User: How does this nanobody sit on its target, a 4Fe-4S ferredoxin-type domain-containing protein from an unclassified Oscillibacter?

Target: MKRSDYLKLCVSAAMLTYRKPKVLYAGIEYYPEGYEMRFDKSGKAIHTAILRDCAKKNCLFYCPLKKVQEVARDE

Starting binder: QVQLVESGGGVVQPGRSLRLSCAASGSTSSIDAMGWYRQAPGKQRELVASIDTSDGSTNYADSVKGRFTISRDNSKNTMYLQMNSLKPEDTAVYYCYALAFDSYSSYYYRMRLYWGQGTQVTVSS

Folding the sequences together gives this model.
Amino acid sequence: MKRSDYLKLCVSAAMLTYRKPKVLYAGIEYYPEGYEMRFDKSGKAIHTAILRDCAKKNCLFYCPLKKVQEVARDE
Amino acid sequence: QVQLVESGGGVVQPGRSLRLSCAASGSTSSIDAMGWYRQAPGKQRELVASIDTSDGSTNYADSVKGRFTISRDNSKNTMYLQMNSLKPEDTAVYYCYALAFDSYSSYYYRMRLYWGQGTQVTVSS
Repeated sequence: MKRSDYLKLCVSAAMLTYRKPKVLYAGIEYYPEGYEMRFDKSGKAIHTAILRDCAKKNCLFYCPLKKVQEVARDE
Repeated sequence: QVQLVESGGGVVQPGRSLRLSCAASGSTSSIDAMGWYRQAPGKQRELVASIDTSDGSTNYADSVKGRFTISRDNSKNTMYLQMNSLKPEDTAVYYCYALAFDSYSSYYYRMRLYWGQGTQVTVSS
């Protein structure tokens, strides 16, 4: 997923009390909560999404941002 | 590490204009985007406008397109919202926000979301 688009969803998810935006990772929906960037030894940027489990709200998942996908919204 | 202060709110008649300001201080070079949300009584917060600091691209809620303009003065670390043709439906507390990247080392950055206290805008005849 494009970094700027993902970050907009993070802001929206933090702001809304209902109908929070969700994203897909490995076929499962999550709330986009955060983002990290690290540089490896060669100086290559590694982009990580921080995702909140929609069911177990105390669970966070760290995954590659490039594997995160938008959810089509029909409302 | 970032503080935001809103100003420019007030009471105005329908059809008039206001300009809101959001002054950022602290680690302002780490700011990646800024914007405005608003909350009317009995409603949840909604996006009004946002601006990306890297390329200046903007986004607007449909309800404000053509009436509101977001802009940023990088030299002053201040974001503005020009609100024209104000309607009673625009009555809300307006909050500025900043999306920033806190550096933990030269190799590690994390997103942080910062908020202002809000400024009241009231549009009534």

Advisor: All structures and binding outcomes here are predictions from modelled complexes, not measurements. Numbering is sequential along each chain, rather than by an antibody scheme.

The binder's CDR3 runs along a target strand, with Y107, Y109 and M111 making backbone hydrogen bonds to target F39, M37 and Y35. Binder Y37, Y97, L99 and W115 cover a helical face bearing target L7, V11 and M15. Binder D32 and R110 form salt bridges with target R3 and E36, respectively.

User: Taking that binder as the parent, does swapping Y to K at position 107, R to I at 110 and L to P at 113 gain or lose affinity?

Advisor: It loses a great deal of predicted affinity, and no reliable pose emerges. I110 cannot keep the salt bridge to target E36, and proline may distort CDR3, but the swaps cannot be judged separately.

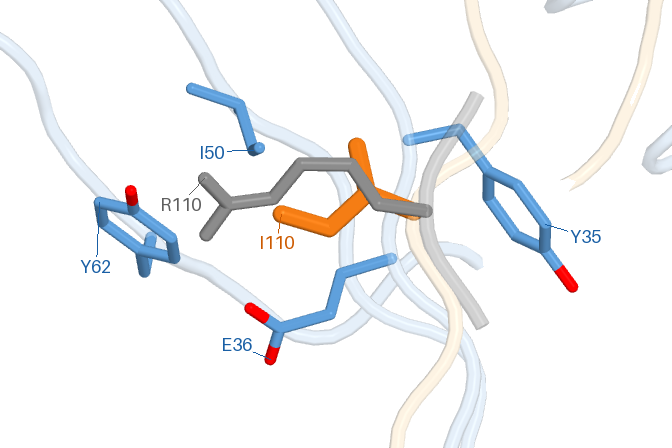
R to I at position 110 near target Y35, E36, I50 and Y62, with the old side chain gray, the new orange and the target blue. These views use one predicted model apiece and draw its polar contacts as dashes; the text follows the consensus of the predictions, so the two can differ.

User: How do F to N at position 101 and R to F at 112 look?

Advisor: Promising: predicted binding improves, and this mutant becomes the parent. N101 gives up contacts with target R3, L7 and Y35, while F112 reaches target I50 and L60, where arginine had no lasting partner. Covering those hydrophobic residues plausibly helps, though neither swap is isolated. The binder also shifts, bringing its A33 against target M15 and breaking its D32 salt bridge.

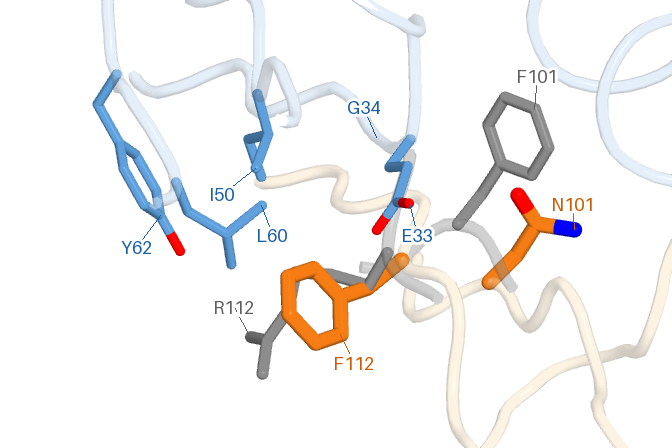
R to F at 112 and F to N at 101, old binder superposed on the new pose, with target I50 and L60.

User: With D to Q at position 52, Y to F at 107 and L to V at 113, is binding tighter or looser?

Advisor: Neither; it is predicted to bind about as well, so the parent stays. In a shifted pose, V113 trades leucine's backbone hydrogen bond to target E33 for packing against target C10, V11 and A14. Q52 loses touch with target M15, and F107 only grazes target F39. Gains and losses may cancel.

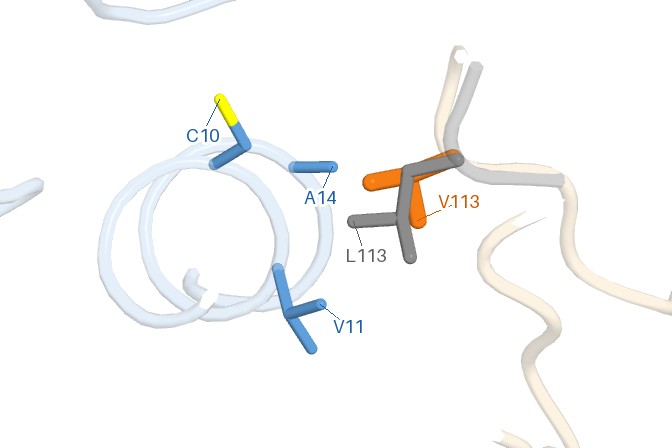
L to V at 113, old binder superposed on the new pose, with target C10, V11 and A14.

User: Would Y to F at position 107 alone bind weaker or stronger?

Advisor: Probably neither; the prediction is roughly equal, and the parent is unchanged. Both rings rest against target F39, with F107 adding a backbone hydrogen bond. The hydroxyl appears dispensable.

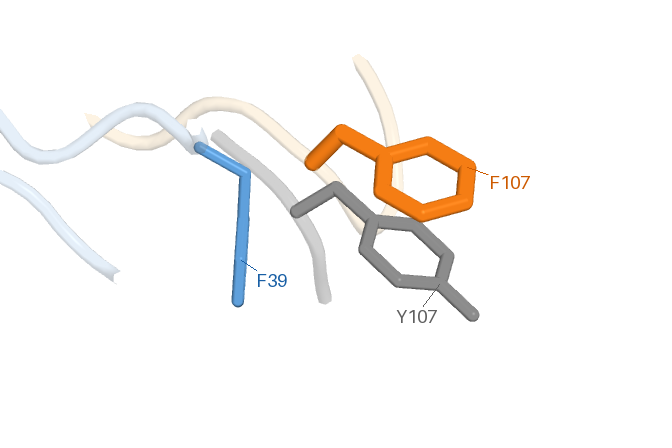
Y to F at 107 beside target F39.

User: Do S to F at position 50 and L to Y at 113 compromise binding?

Advisor: Yes, severely in the prediction, with no trustworthy pose. The parent's S50 hydrogen-bonds to the backbone of target M15, and its L113 lies against target E33. Either ring might crowd these close contacts.

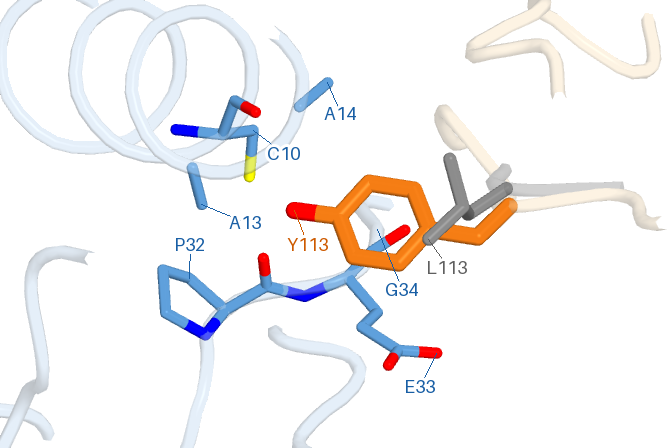
L to Y at 113, superposed on the parent's pose, with target C10, A14 and E33.

User: Explain what A to W at position 33 and F to M at 112 do.

Advisor: They greatly impair predicted binding, leaving the pose uncertain. Tryptophan may not fit where CDR1's A33 meets target M15, and methionine replaces the flat ring lying on target I50 and L60. Either could be responsible.

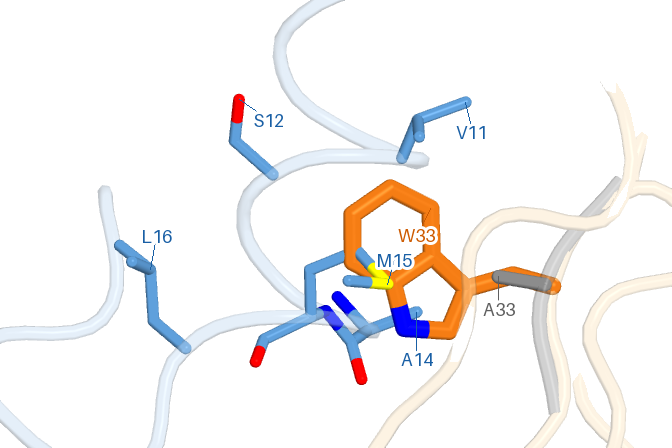
A to W at 33, superposed on the parent's pose, with target V11, A14 and M15.

User: Is affinity gained or lost with S to N at position 50, I to L at 51 and Y to K at 108?

Advisor: Much is lost, by prediction, and the model finds no convincing placement. Binder S50 contacts target M15, which I51 only brushes. Y108 both packs against and hydrogen-bonds to target E36, and a flexible lysine may replace it poorly despite the complementary charge.

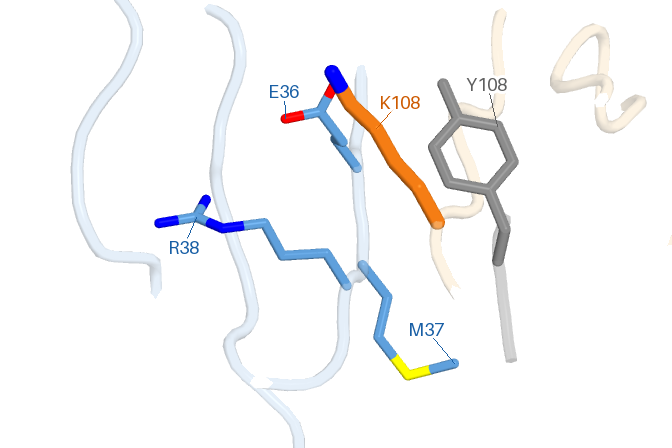
Y to K at 108 near target E36, M37 and R38.

User: How do L to F at position 99 and Y to F at 107 look?

Advisor: Poor; predicted binding deteriorates sharply, without a dependable pose. Since F107 alone is neutral, suspicion falls on F99. Leucine nestles against target C10, V11 and A14, where a rigid ring may fit badly.

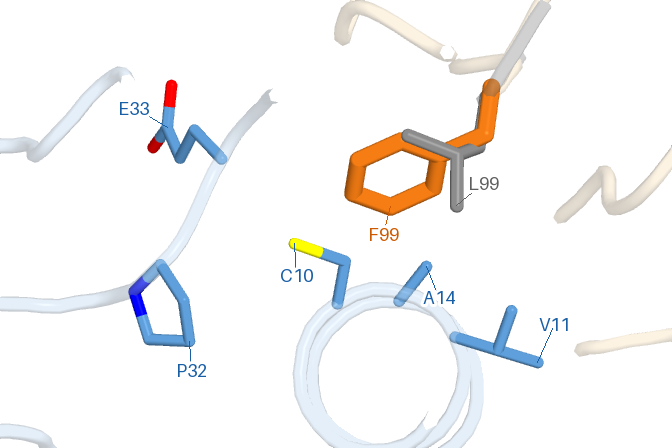
L to F at 99, superposed on the parent's pose, with target C10, V11 and A14.

User: Do R to Q at position 110 and F to Y at 112 tighten or loosen binding?

Advisor: They loosen it greatly in the model, and the pose is unresolved. The parent's R110 only skims target Y35, E36 and Y62. Y112 could push a hydroxyl against hydrophobic target I50, though Q110 may also matter.

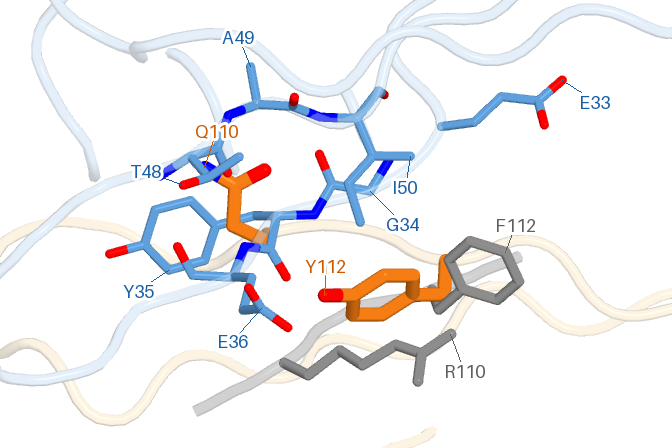
F to Y at 112 and R to Q at 110, superposed on the parent's pose, with target Y35, E36 and I50.

User: Would R to E at position 110 alone be weaker or stronger?

Advisor: Much weaker, most likely, with no credible pose predicted. Repulsion from target E36 is conceivable in this parent's arrangement, but arginine's faint contacts do not explain so large a drop.

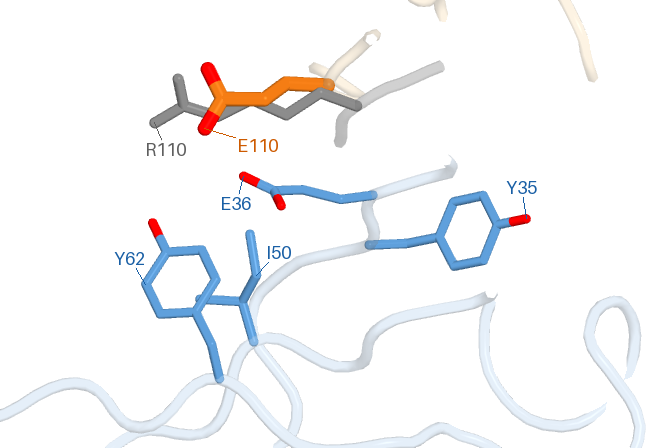
R to E at 110 near target Y35, E36, I50 and Y62.

User: Is binding compromised by S to D at position 50 and S to R at 57?

Advisor: Yes, predicted binding falls steeply, and no firm pose remains. Both CDR2 serines lie by target M15, with S50 bonded to its backbone and S57 just within reach. Charged groups may be unwelcome beside that nonpolar side chain.

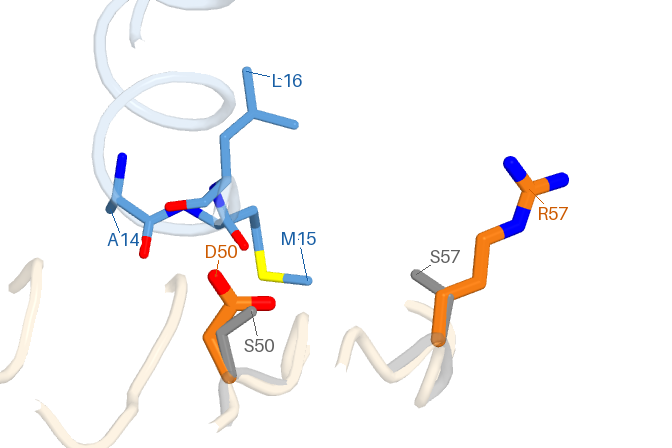
S to D at 50 and S to R at 57, superposed on the parent's pose, with target A14, M15 and L16.

User: Explain the effect of A to P at position 33 and Y to G at 108.

Advisor: They badly impair predicted binding, and the placement is unclear. Glycine removes the side chain holding target E36 and may loosen CDR3, while proline could distort CDR1 beside target M15.

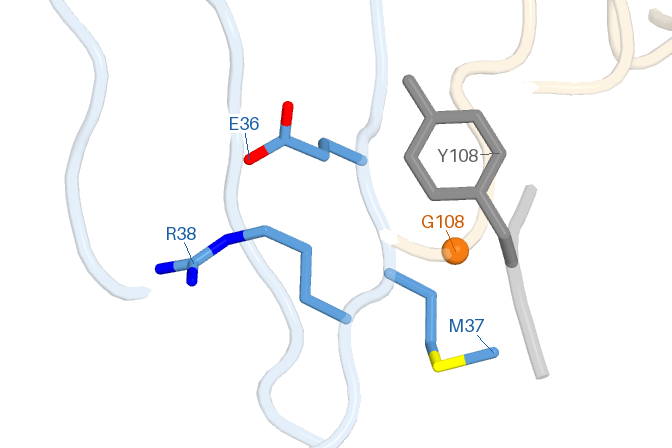
Y to G at 108 near target E36, M37 and R38.

User: Does A to E at position 33 gain or lose affinity?

Advisor: It loses heavily in predicted affinity, with no settled pose. This lone swap puts a longer, charged side chain where alanine touches target M15. Together with the tryptophan and proline mutants, it suggests that this spot has little tolerance for replacing alanine.

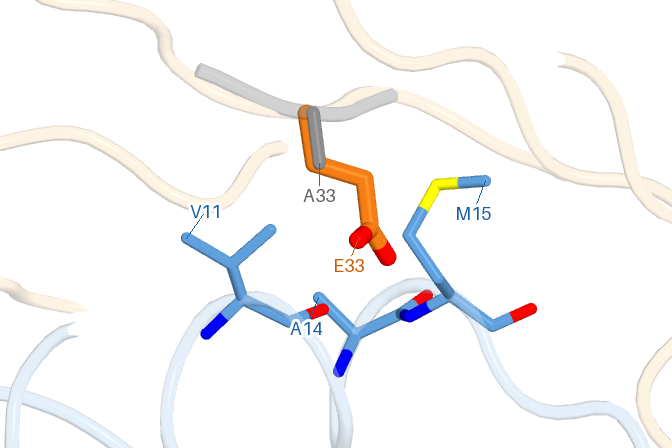
A to E at 33, superposed on the parent's pose, with target V11, A14 and M15.

User: How do S to N at position 50, L to Y at 99 and Y to W at 109 look?

Advisor: Poor; predicted binding deteriorates greatly. Yet N50 keeps its hold on target M15, and W109 keeps its contacts with target Y35 and M37. Y99 loses target A14, and binder L47 loses target L16. These small changes hardly explain the drop, though a ring at 99 again accompanies one.

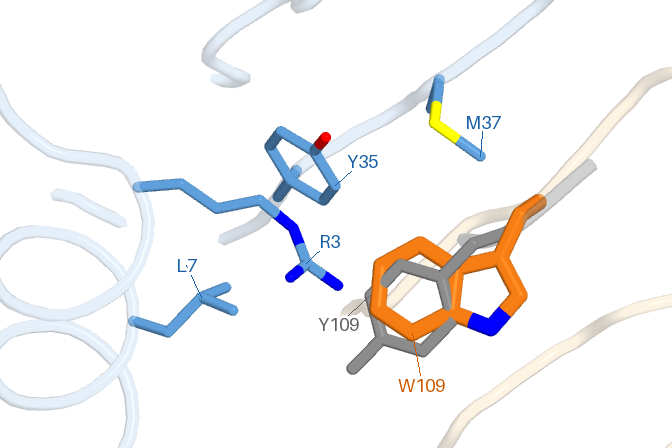
Y to W at 109 near target R3, L7, Y35 and M37.

User: With Y to F at position 107, R to E at 110 and L to V at 113, is binding tighter or looser?

Advisor: Tighter, as predicted, and this mutant becomes the parent. The binder shifts and regains its D32 salt bridge with target R3. V113 settles against target C10, V11 and A14, and F107 bonds to the backbone of target F39. E110 packs on target E36 and I50 and hydrogen-bonds to target Y62, despite E36's like charge.

E110 alone is strongly unfavorable, and the other two swaps are neutral alongside Q52, so the benefit seems to depend on the combination. Perhaps V113 favors a pose in which glutamate finds its partner.

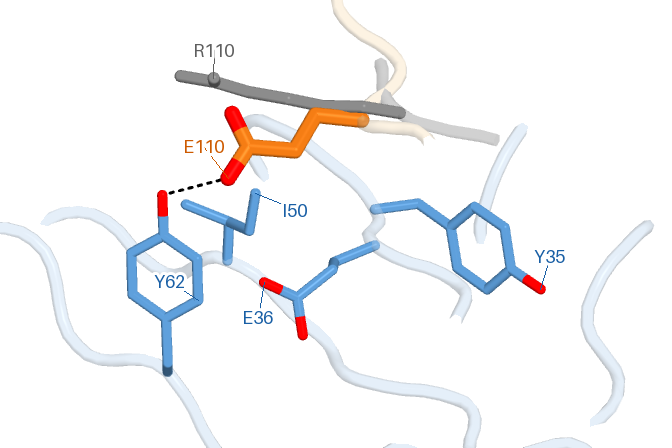
R to E at 110 with target Y35, E36, I50 and Y62.

User: Would E to R at position 110 and F to R at 112 be weaker or stronger?

Advisor: Much weaker, most likely, in a shifted predicted pose. R110 loses the hydrogen bond to target Y62, and R112 only grazes target E33 and G34, which phenylalanine covers along with target I50. Neither arginine forms a salt bridge, suggesting that fit matters more here than opposite charge.

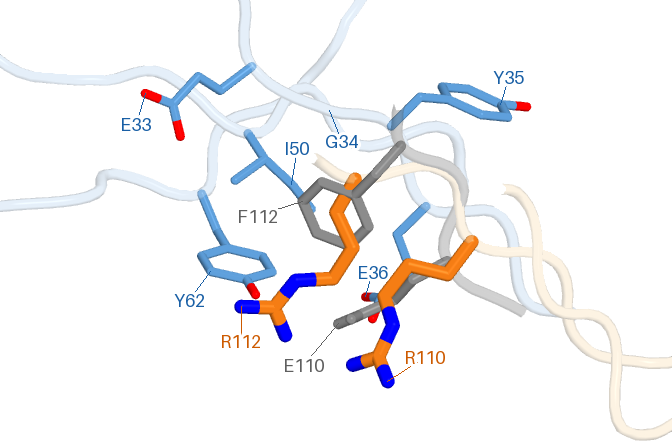
E to R at 110 and F to R at 112 with target E33, E36, I50 and Y62.

User: Does I to T at position 31 compromise binding?

Advisor: No, it is a predicted improvement and is carried into the parent. Neither side chain at this CDR1 position contacts the target consistently, so the contacts offer no explanation.

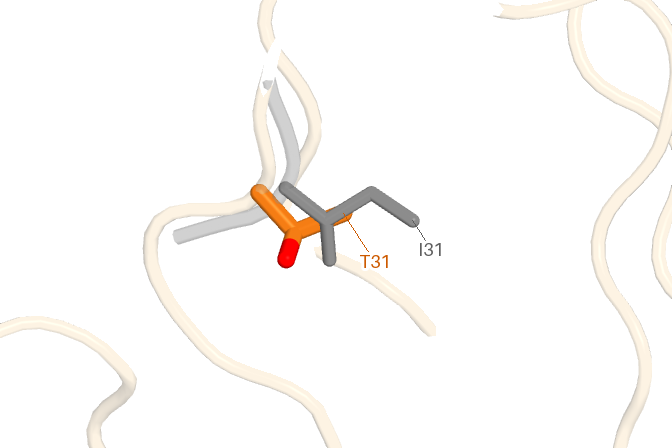
I to T at 31, with no target residue close enough to show.

User: Explain what S to Y at position 106, E to R at 110 and F to P at 112 do.

Advisor: They severely impair predicted binding and yield no reliable pose. Serine only brushes target M37 and F39, but the other swaps remove the side chain bonded to target Y62 and the ring on target I50. Proline may also bend CDR3 away from the strand.

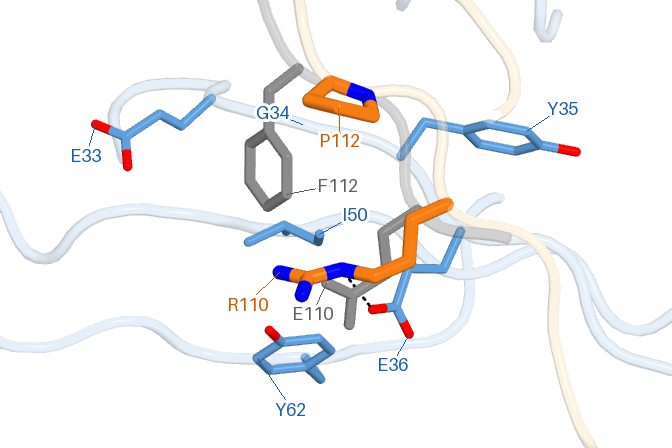
E to R at 110 and F to P at 112 near target E33, E36, I50 and Y62.

User: Do D to Y at position 32 and V to F at 113 gain or lose affinity?

Advisor: They lose much predicted affinity, and the pose is in doubt. Tyrosine cannot form the salt bridge to target R3, and phenylalanine may be too bulky for valine's niche among target C10, V11 and A14.

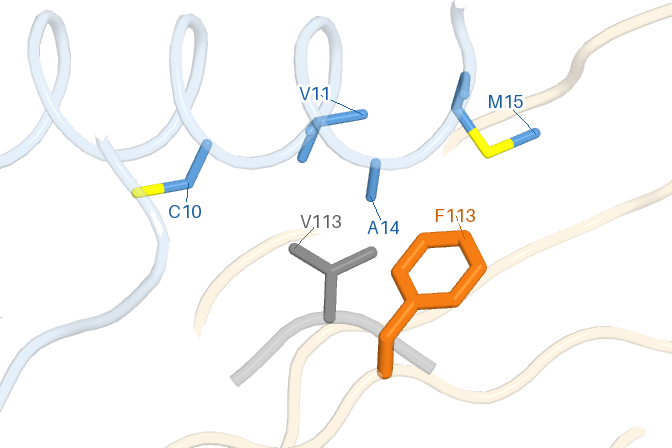
V to F at 113 with target C10, V11, A14 and M15.

User: Which design comes out best, and what does this target want?

Advisor: The best carries T31, N101, F107, E110, F112 and V113, and is predicted to bind far better than the start, with a confidently modelled interface.

Best binder: QVQLVESGGGVVQPGRSLRLSCAASGSTSSTDAMGWYRQAPGKQRELVASIDTSDGSTNYADSVKGRFTISRDNSKNTMYLQMNSLKPEDTAVYYCYALANDSYSSFYYEMFVYWGQGTQVTVSS

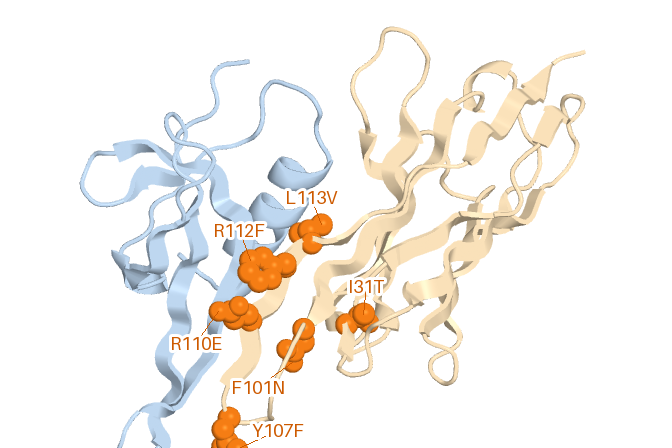
The whole final complex, target pale blue and binder pale orange, with side chains changed from the start as orange spheres.

The predictions favor a CDR3 paired with the target strand through the backbones of binder 107, 109 and 111. They favor F or Y at 107 beside target F39, Y108 against target E36, and F112 over target I50. Binder E110 suits target Y62, but is favored only in the company of F107 and V113.

On the helical face, they favor aliphatic L99 and compact V113, with binder Y37, Y97 and W115 covering target M15. Binder D32 pairs with target R3, while Q44 and R45 hydrogen-bond to the target backbone around M15 to Y18.

They argue against glutamate at binder 33 and, less certainly because the swaps come in groups, against rings at 99 or 113, proline in CDR3, and replacing S50, Y108 or F112. Above all, they favor close packing over choosing a charge simply to oppose the nearest target residue.